# Editing a nanobody against a Sel1 repeat protein

The target is a Sel1 repeat family protein from the Pseudomonas fluorescens group.

Target sequence: MRVAEWLLDSPRLGDSRNAKHLAGRLLKQPAREGVVAAQSRLGQLMCRECGNARDRRIGQDLLRQAARAGDRRAQQELGLLED

Starting nanobody, numbered sequentially: QVQLQESGGGLVQAGGSLTLSCAVSGLISSLDAMGWFRQAPGKEREFVAAIYWDDGDTYYTDSVKGRFTISRDNAKNTVFLQMNSLKPEDTAVYYCAAARINVFVRPSIPRDYQYWGQGTQVTVSS

Predicted complex (target, then binder):
């Protein structure tokens, strides 16, 4: 979790395609295990960075799971996408 | 479509070992994960183990960690469950399950899996 957050939140690395790809790989296991923050960050990445409708739908599913658990980032992100 | 067929169940004494196999046929490239679940009489279906196709990561329920190993043979489209140090409480019908790539699969959640085998009985005598 912490390395993925560092990659995404770094002013220098956060916009890098490689950093986003690595962060996505690191978030996968905690998201599978139900870590809400990981589901939220991975869902956000997949909705914003994916190039296809399938990955966007998976990202939305992750955001919905995290939002049901009370995650504010996921709730806000779903509001923006549904607009 | 994907079809799953379990084999390898049977009767074994406590402390023994057994290997379950799940043969996978059909559109295998559409799968993200496969898992084993079990159901004892009068109980709810319980997660045992799962393996993911893309990264090979494995997940286990706590009661089987160190005793069971999930693996796969990509050449034969088969998933295995090696069960060691078997206990009477491991007695159940074991189901193979598979999940498609189009959903985010949580390994322990049965409804995240779309394909199921018929089950194979494992009985561990004391």
């Amino acid at each position: 979790m912490r390395v993925a957050e560092w990659l995404l939140d770094s002013p220098r690395l956060g916009d890098s395609r490689n950093a986003k790809h690595l962060a996505g790989r690191l978030l996968k296991q905690p998201a599978r295990e139900g870590v809400v923050a990981a589901q939220s960050r991975l869902g956000q990445l997949m909705c914003r960075e994916c190039g296809n409708a399938r990955d966007r739908r998976i990202g939305q599913d992750l955001l919905r799971q995290a939002a049901r658990a009370g995650d504010r980032r996921a709730q806000q992100e779903l509001g923006l996408l549904e607009d | 479509q994907v079809q799953l067929q379990e084999s390898g169940g049977g009767l074994v004494q406590a402390g023994g070992s057994l290997t379950l196999s799940c043969a996978v046929s059909g559109l295998i490239s559409s799968l993200d994960a496969m898992g084993w679940f079990r159901q004892a009489p009068g109980k709810e279906r319980e997660f045992v183990a799962a393996i993911y196709w893309d990264d090979g990561d494995t997940y286990y329920t706590d009661s089987v960690k160190g005793r069971f190993t999930i693996s796969r043979d990509n050449a034969k489209n088969t998933v295995f469950l090696q069960m060691n140090s078997l206990k009477p409480e491991d007695t159940a019908v074991y189901y193979c399950a598979a999940a498609r790539i189009n959903v985010f699969v949580r390994p322990s959640i049965p409804r995240d899996y779309q394909y199921w085998g018929q089950g194979t009985q494992v009985t561990v005598s004391s």

All structures and binding effects here come from computer prediction, not laboratory measurement.

## Round 1: Y59A

The binder's Tyr59, in CDR2, lies against target Gln29, Arg32 and Glu33. What does alanine do here?

Prediction: Computed binding goes down from the starting design, and the binder has no reliable placement. A methyl group probably cannot cover the surface the ring did.

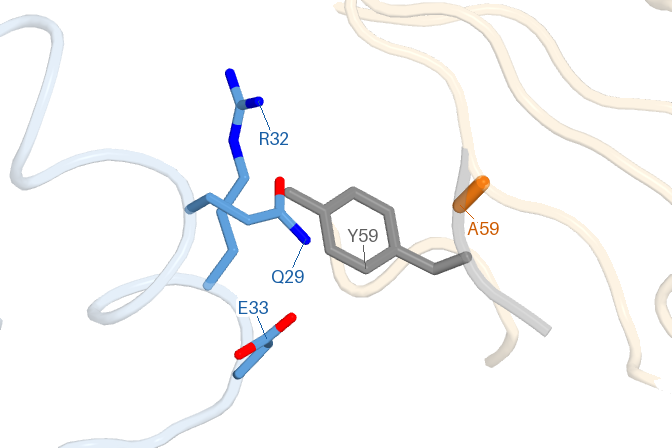
Y59A beside target Gln29, Arg32 and Glu33, with the old side chain gray, the new one orange and target residues blue. These views use one predicted model apiece and draw its polar contacts as dashes; a bond that most other predictions lack is treated as absent in the text.

## Round 2: Y52Q

The binder's Tyr52, also in CDR2, rests against target Arg32. Can glutamine take its place?

Prediction: Predicted affinity decreases, leaving the binding position uncertain. Arginine's flat, charged end pairs well with aromatic rings, which glutamine may imitate poorly.

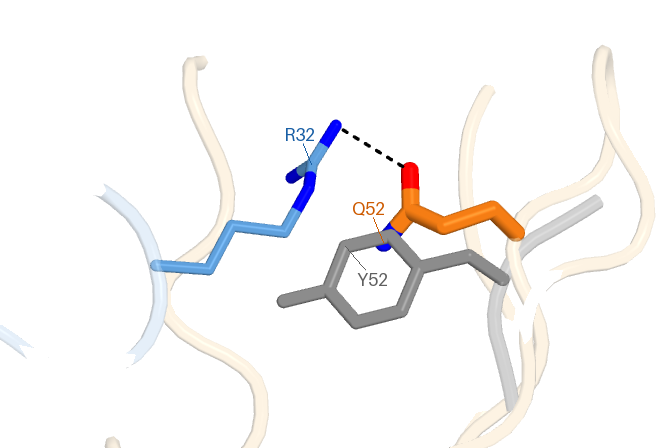
Y52Q beside target Arg32.

## Round 3: D54G/D57G

In CDR2, Asp54 forms salt bridges with target Lys28 and Arg32, and Asp57 with target Arg32. What if both become glycine?

Prediction: The modelled interface deteriorates and no dependable pose emerges. Lost charge pairing and a looser loop could both contribute. The starting design remains the running best.

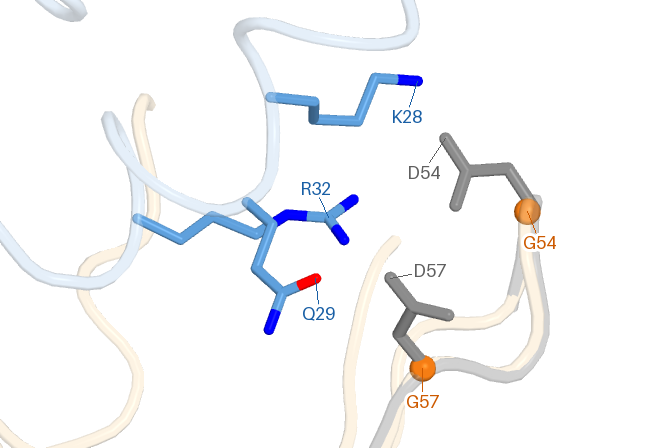
D54G/D57G overlaid on the earlier pose, near target Lys28, Gln29 and Arg32.

## Round 4: Y52F

Phenylalanine keeps the ring that Tyr52 sets against target Arg32 but lacks its hydroxyl. How does that compare?

Prediction: Predicted affinity rises, making this the running best. Phe52 still meets target Arg32, while the binder's Asp55 gains a salt bridge to target Lys28 and its Phe104 reaches target Leu42. The ring appears to be the useful part, and may seat better without the hydroxyl.

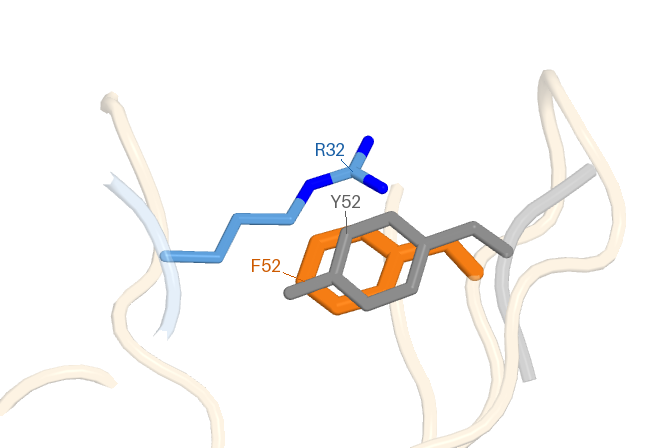
Y52F beside target Arg32.

## Round 5: Y59V/I101R

Tyr59 covers target Gln29, Arg32 and Glu33, now also hydrogen-bonding to that arginine. Ile101, in CDR3, touches target Arg54 and bonds to it through the backbone. What do valine and arginine bring?

Prediction: Computed binding goes down, without a trustworthy pose. Losing the ring may hurt, as in round 1, and so may placing a positive charge near target Arg54.

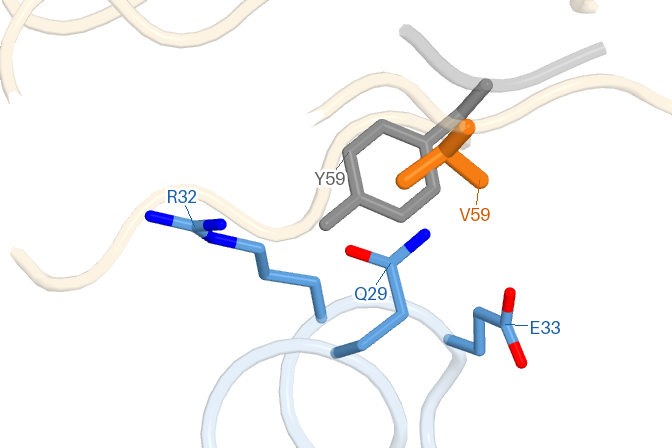
Y59V beside target Gln29, Arg32 and Glu33.

## Round 6: F52W/D55E

Phe52 leans on target Arg32, and Asp55 pairs with target Lys28 and Arg32. How do larger residues of the same kinds fare?

Prediction: Predicted affinity falls sharply, and the complex cannot be placed reliably. Space around target Arg32 may be tight, though either edit could be responsible.

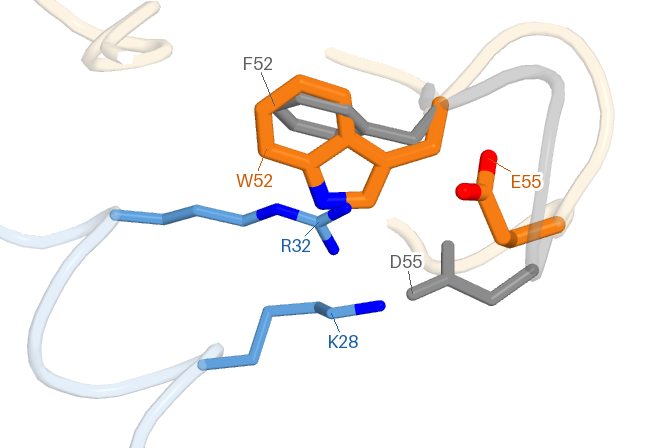
F52W/D55E overlaid on the earlier pose, near target Lys28 and Arg32.

## Round 7: D55K/Y59R

Asp55 pairs with target Lys28 and Arg32, while Tyr59 spans target Gln29, Arg32 and Glu33. What happens when both turn positive?

Prediction: The modelled interface deteriorates badly, with no settled pose. Repulsion from the target's lysine and arginine is plausible, on top of a lost acid and ring.

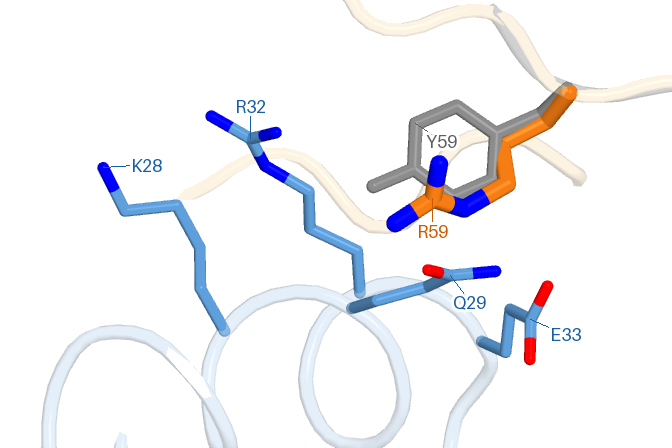
Y59R overlaid on the earlier pose, near target Lys28, Gln29, Arg32 and Glu33.

## Round 8: W53L/S108R

Neither Trp53 in CDR2 nor Ser108 in CDR3 touches the target consistently. What do leucine and arginine change?

Prediction: Predicted affinity increases, and both edits join the running best. Leu53 makes no lasting contact, but Arg108 forms a salt bridge with target Glu33. That pairing is the likeliest explanation, although neither edit is tested alone.

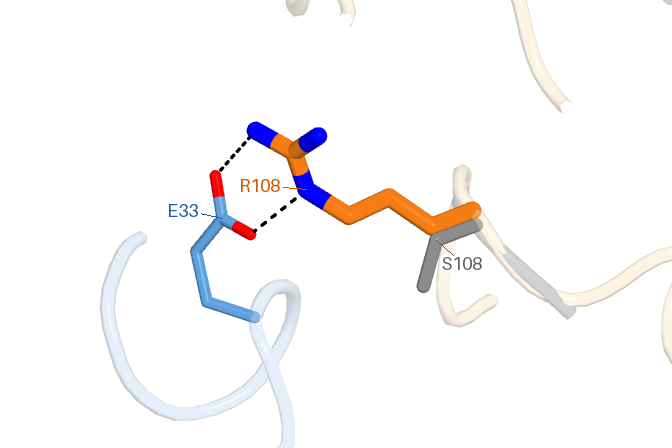
S108R beside target Glu33.

## Round 9: I101A/N102P

Ile101 contacts target Arg54 by packing and a backbone hydrogen bond, and Asn102 grazes target Arg57 and Ile58. How do alanine and proline compare?

Prediction: The modelled interface improves, so both edits are kept. Ala101 loses the hydrogen bond but nestles against target Arg54 and Ile58, and Pro102 meets target Arg57. The binder's Asp32, in CDR1, gains a salt bridge to target Arg54. A smaller side chain and a stiffer loop may together allow a closer approach.

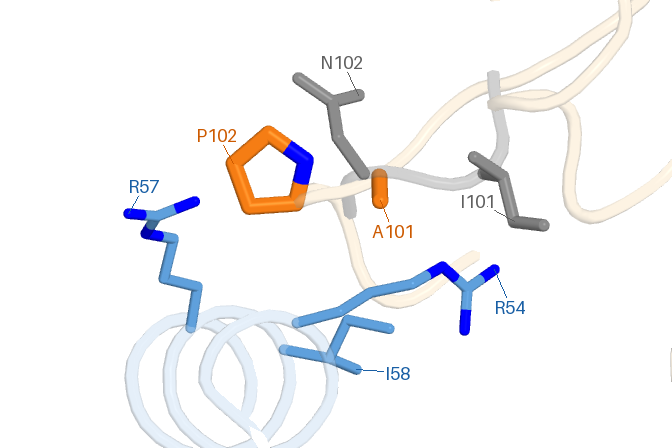
I101A/N102P beside target Arg54, Arg57 and Ile58.

## Round 10: F52I/F104M

Phe52 sits against target Arg32. Phe104, in CDR3, lies among target Ala31, Arg32, Leu42, Ile58 and Leu62, with backbone hydrogen bonds to target Asp61 and Gln65. Can isoleucine and methionine stand in?

Prediction: Computed binding goes down steeply, and the pose becomes uncertain. Both replacements are hydrophobic, suggesting that ring shape matters at one or both positions.

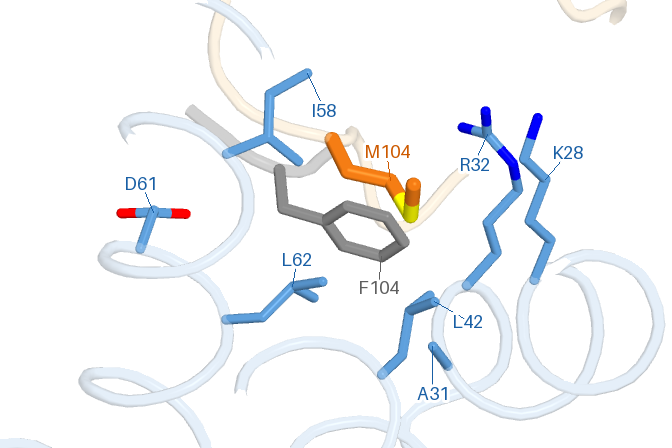
F104M among target residues including Ala31, Arg32, Leu42, Ile58 and Leu62.

## Round 11: P102N/R106A

Pro102 touches target Arg57. Arg106, also in CDR3, lies along target Arg32 and Gln65, hydrogen-bonding to the latter. What follows from asparagine and alanine?

Prediction: A large fall in predicted affinity follows. Asn102 only brushes target Arg57, and Ala106 target Arg32. Ala101 trades its packing for a backbone bond to target Arg54, and Phe104 leaves target Leu42. The loop probably loses support, through either edit or both.

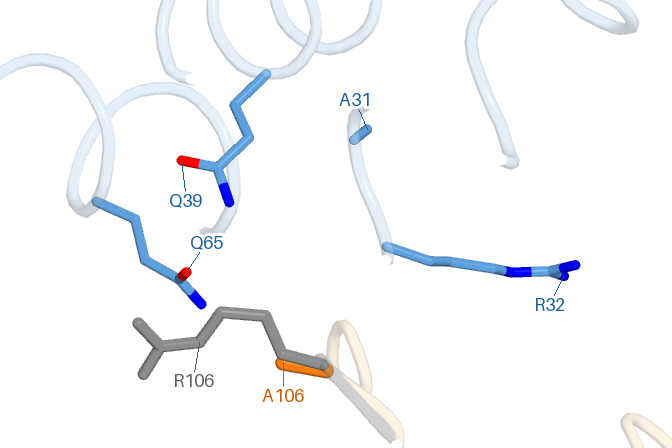
R106A near target Ala31, Arg32, Gln39 and Gln65.

## Round 12: D54W/A101Q

Asp54 pairs with target Lys28 and Arg32, and Ala101 adjoins target Arg54 and Ile58. What is the effect of tryptophan and glutamine?

Prediction: Predicted affinity decreases greatly. Trp54 lies against target Arg54 instead, while Gln101 keeps alanine's contacts and adds a hydrogen bond to that arginine. The lost salt bridges plausibly outweigh these additions.

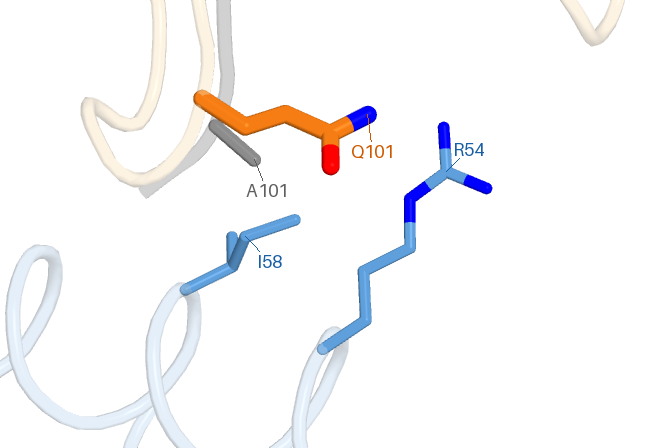
A101Q beside target Arg54 and Ile58.

## Round 13: M34V/R100G

Met34 in CDR1 and Arg100 in CDR3 have no persistent target contacts. What if they become valine and glycine?

Prediction: Computed binding goes up, giving a new running best. Neither replacement engages the target, but the binder's Ser30 gains a backbone hydrogen bond to target Arg54. The benefit seems indirect, perhaps from loop shape or reduced positive charge.

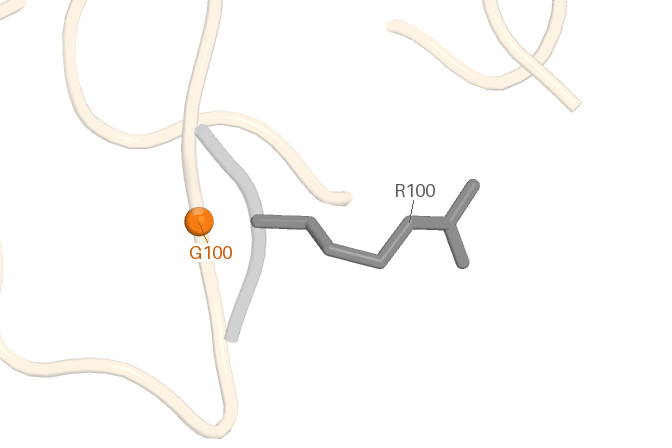
R100G, with no target residue near enough to draw.

## Round 14: D54N/A101D

Asp54 bridges to target Lys28 and Arg32, while Ala101 contacts target Arg54 and Ile58. What comes of neutralizing the first and making the second acidic?

Prediction: The modelled interface deteriorates severely, leaving no credible pose. Asparagine cannot form salt bridges, and Asp101 may sit poorly near target Ile58 and Asp61.

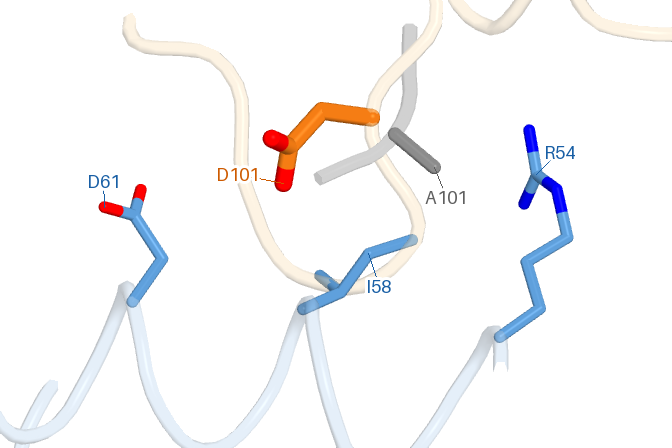
A101D overlaid on the earlier pose, near target Arg54, Ile58 and Asp61.

## Round 15: F104V/R106K

Phe104 occupies the patch around target Leu42, Ile58 and Leu62, and Arg106 hydrogen-bonds to target Gln65. How do valine and lysine perform?

Prediction: Predicted affinity falls a long way. Val104 touches target Ile58, Asp61 and Leu62 but misses Ala31, Arg32 and Leu42, and Lys106 makes only glancing contacts. The binder's Ser30 and Ala101 also lose their hold, despite small gains elsewhere. An underfilled patch and the missing Arg106 bond are both likely costs.

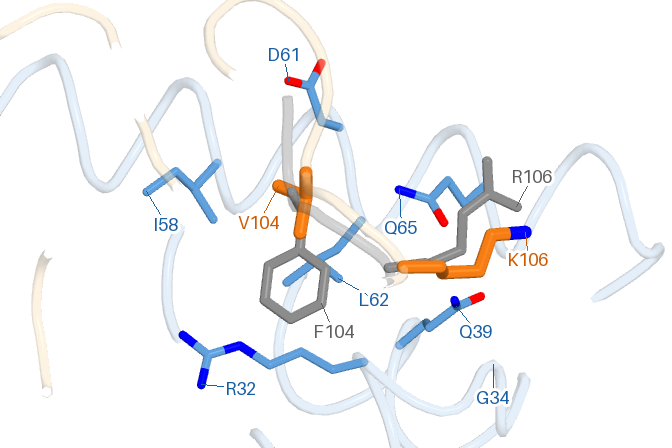
F104V/R106K near target residues including Arg32, Ile58, Leu62 and Gln65.

## Round 16: V103G

Val103, in CDR3, just skims target Ile58 and Asp61. What does glycine do there?

Prediction: Computed binding goes down markedly. Gly103 skims the same residues, but Ser30 loses its bond to target Arg54, and Ala101 its packing against target Arg54 and Ile58. Valine probably helps hold the loop's shape.

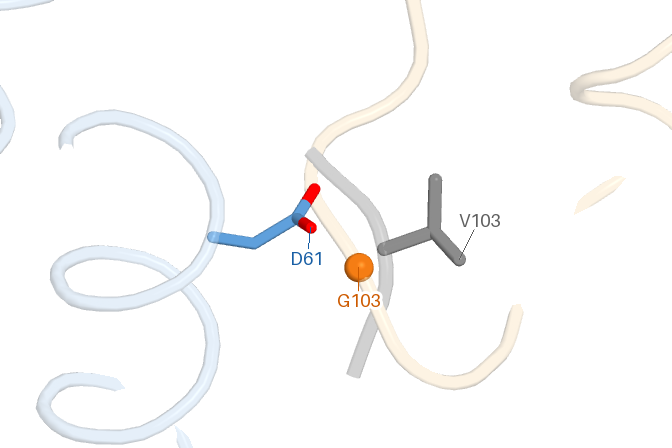
V103G near target Asp61.

## Round 17: F104Y

Phe104's ring contacts target Ala31, Arg32, Leu42, Ile58 and Leu62. How does adding a hydroxyl affect it?

Prediction: Predicted affinity decreases. Tyr104 keeps those contacts and adds a hydrogen bond to the backbone of target Lys28, so contacts alone do not explain the result. Burying a polar group may cost more than the bond returns.

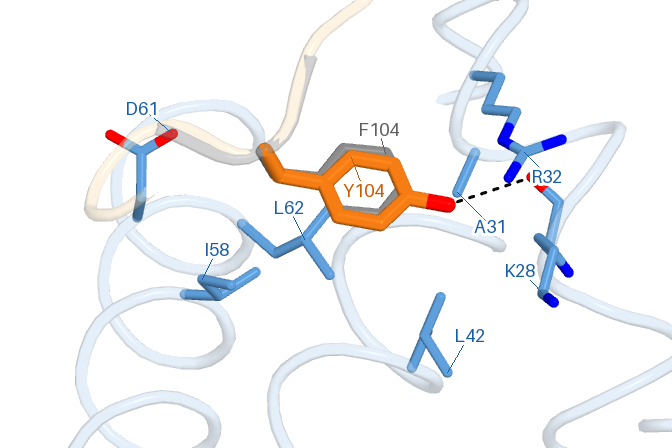
F104Y among target residues including Lys28, Arg32, Leu42, Ile58 and Leu62.

## Round 18: D32K

The binder's Asp32 forms a salt bridge with target Arg54. What does reversing its charge do?

Prediction: The modelled interface deteriorates substantially. Lys32 puts a positive charge beside target Arg54, and Ser30 and Ala101 lose their contacts there. Repulsion likely outweighs the gains of Asp55 with target Lys28 and Val103 with target Asp61.

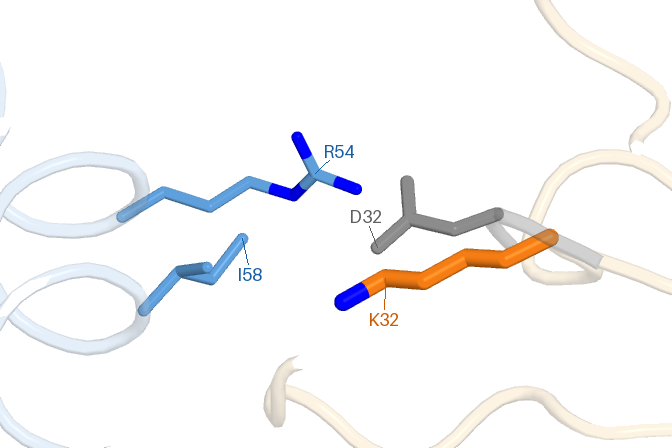
D32K near target Arg54 and Ile58.

## Round 19: L31E

Leu31, in CDR1, lightly touches target Arg54. How does glutamate fare?

Prediction: Predicted affinity falls steeply. Glu31 finds no stable partner, and Tyr59 loses its contact with target Gln29 and its hydrogen bond to target Arg32. The link between these distant changes is unclear, though leucine may support CDR1's shape.

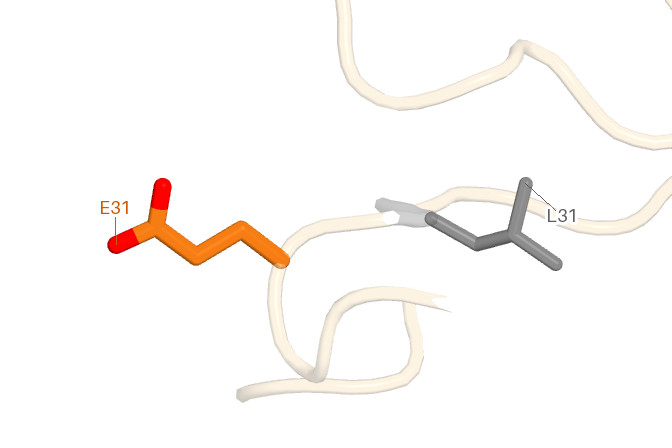
L31E with the old binder overlaid on the new pose and no target residue near enough to draw.

## What this target wants

The best design comes from round 13 and carries M34V/Y52F/W53L/R100G/I101A/N102P/S108R. Its predicted affinity rises far above the start's, and its interface is modelled with confidence.

Final sequence: QVQLQESGGGLVQAGGSLTLSCAVSGLISSLDAVGWFRQAPGKEREFVAAIFLDDGDTYYTDSVKGRFTISRDNAKNTVFLQMNSLKPEDTAVYYCAAAGAPVFVRPRIPRDYQYWGQGTQVTVSS

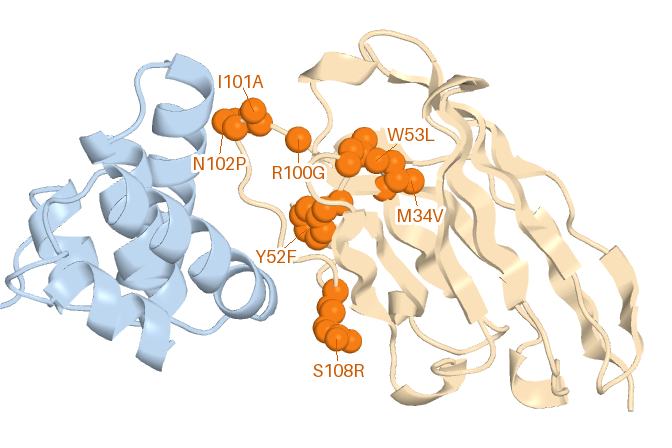
The final complex, with the target pale blue, the binder pale orange and changed side chains as orange spheres.

The predictions favor surrounding target Arg32 with rings and acids: the binder's Phe52 and Tyr59, plus Asp54, Asp55 and Asp57, with Asp54 also reaching target Lys28. The hydrophobic patch around target Leu42, Ile58 and Leu62 is best served by an unmodified phenyl ring at binder position 104.

At the edges, they favor the binder's Asp32 opposite target Arg54, Arg108 opposite target Glu33 and Arg106 beside target Gln65. The compact Ala101 and Pro102 pair suits CDR3, and Leu31 and Val103 are worth keeping despite their faint contacts.

The predictions discourage removing those rings or acids, placing positive charges against the target's basic residues, and trading a good fit for an extra hydrogen bond.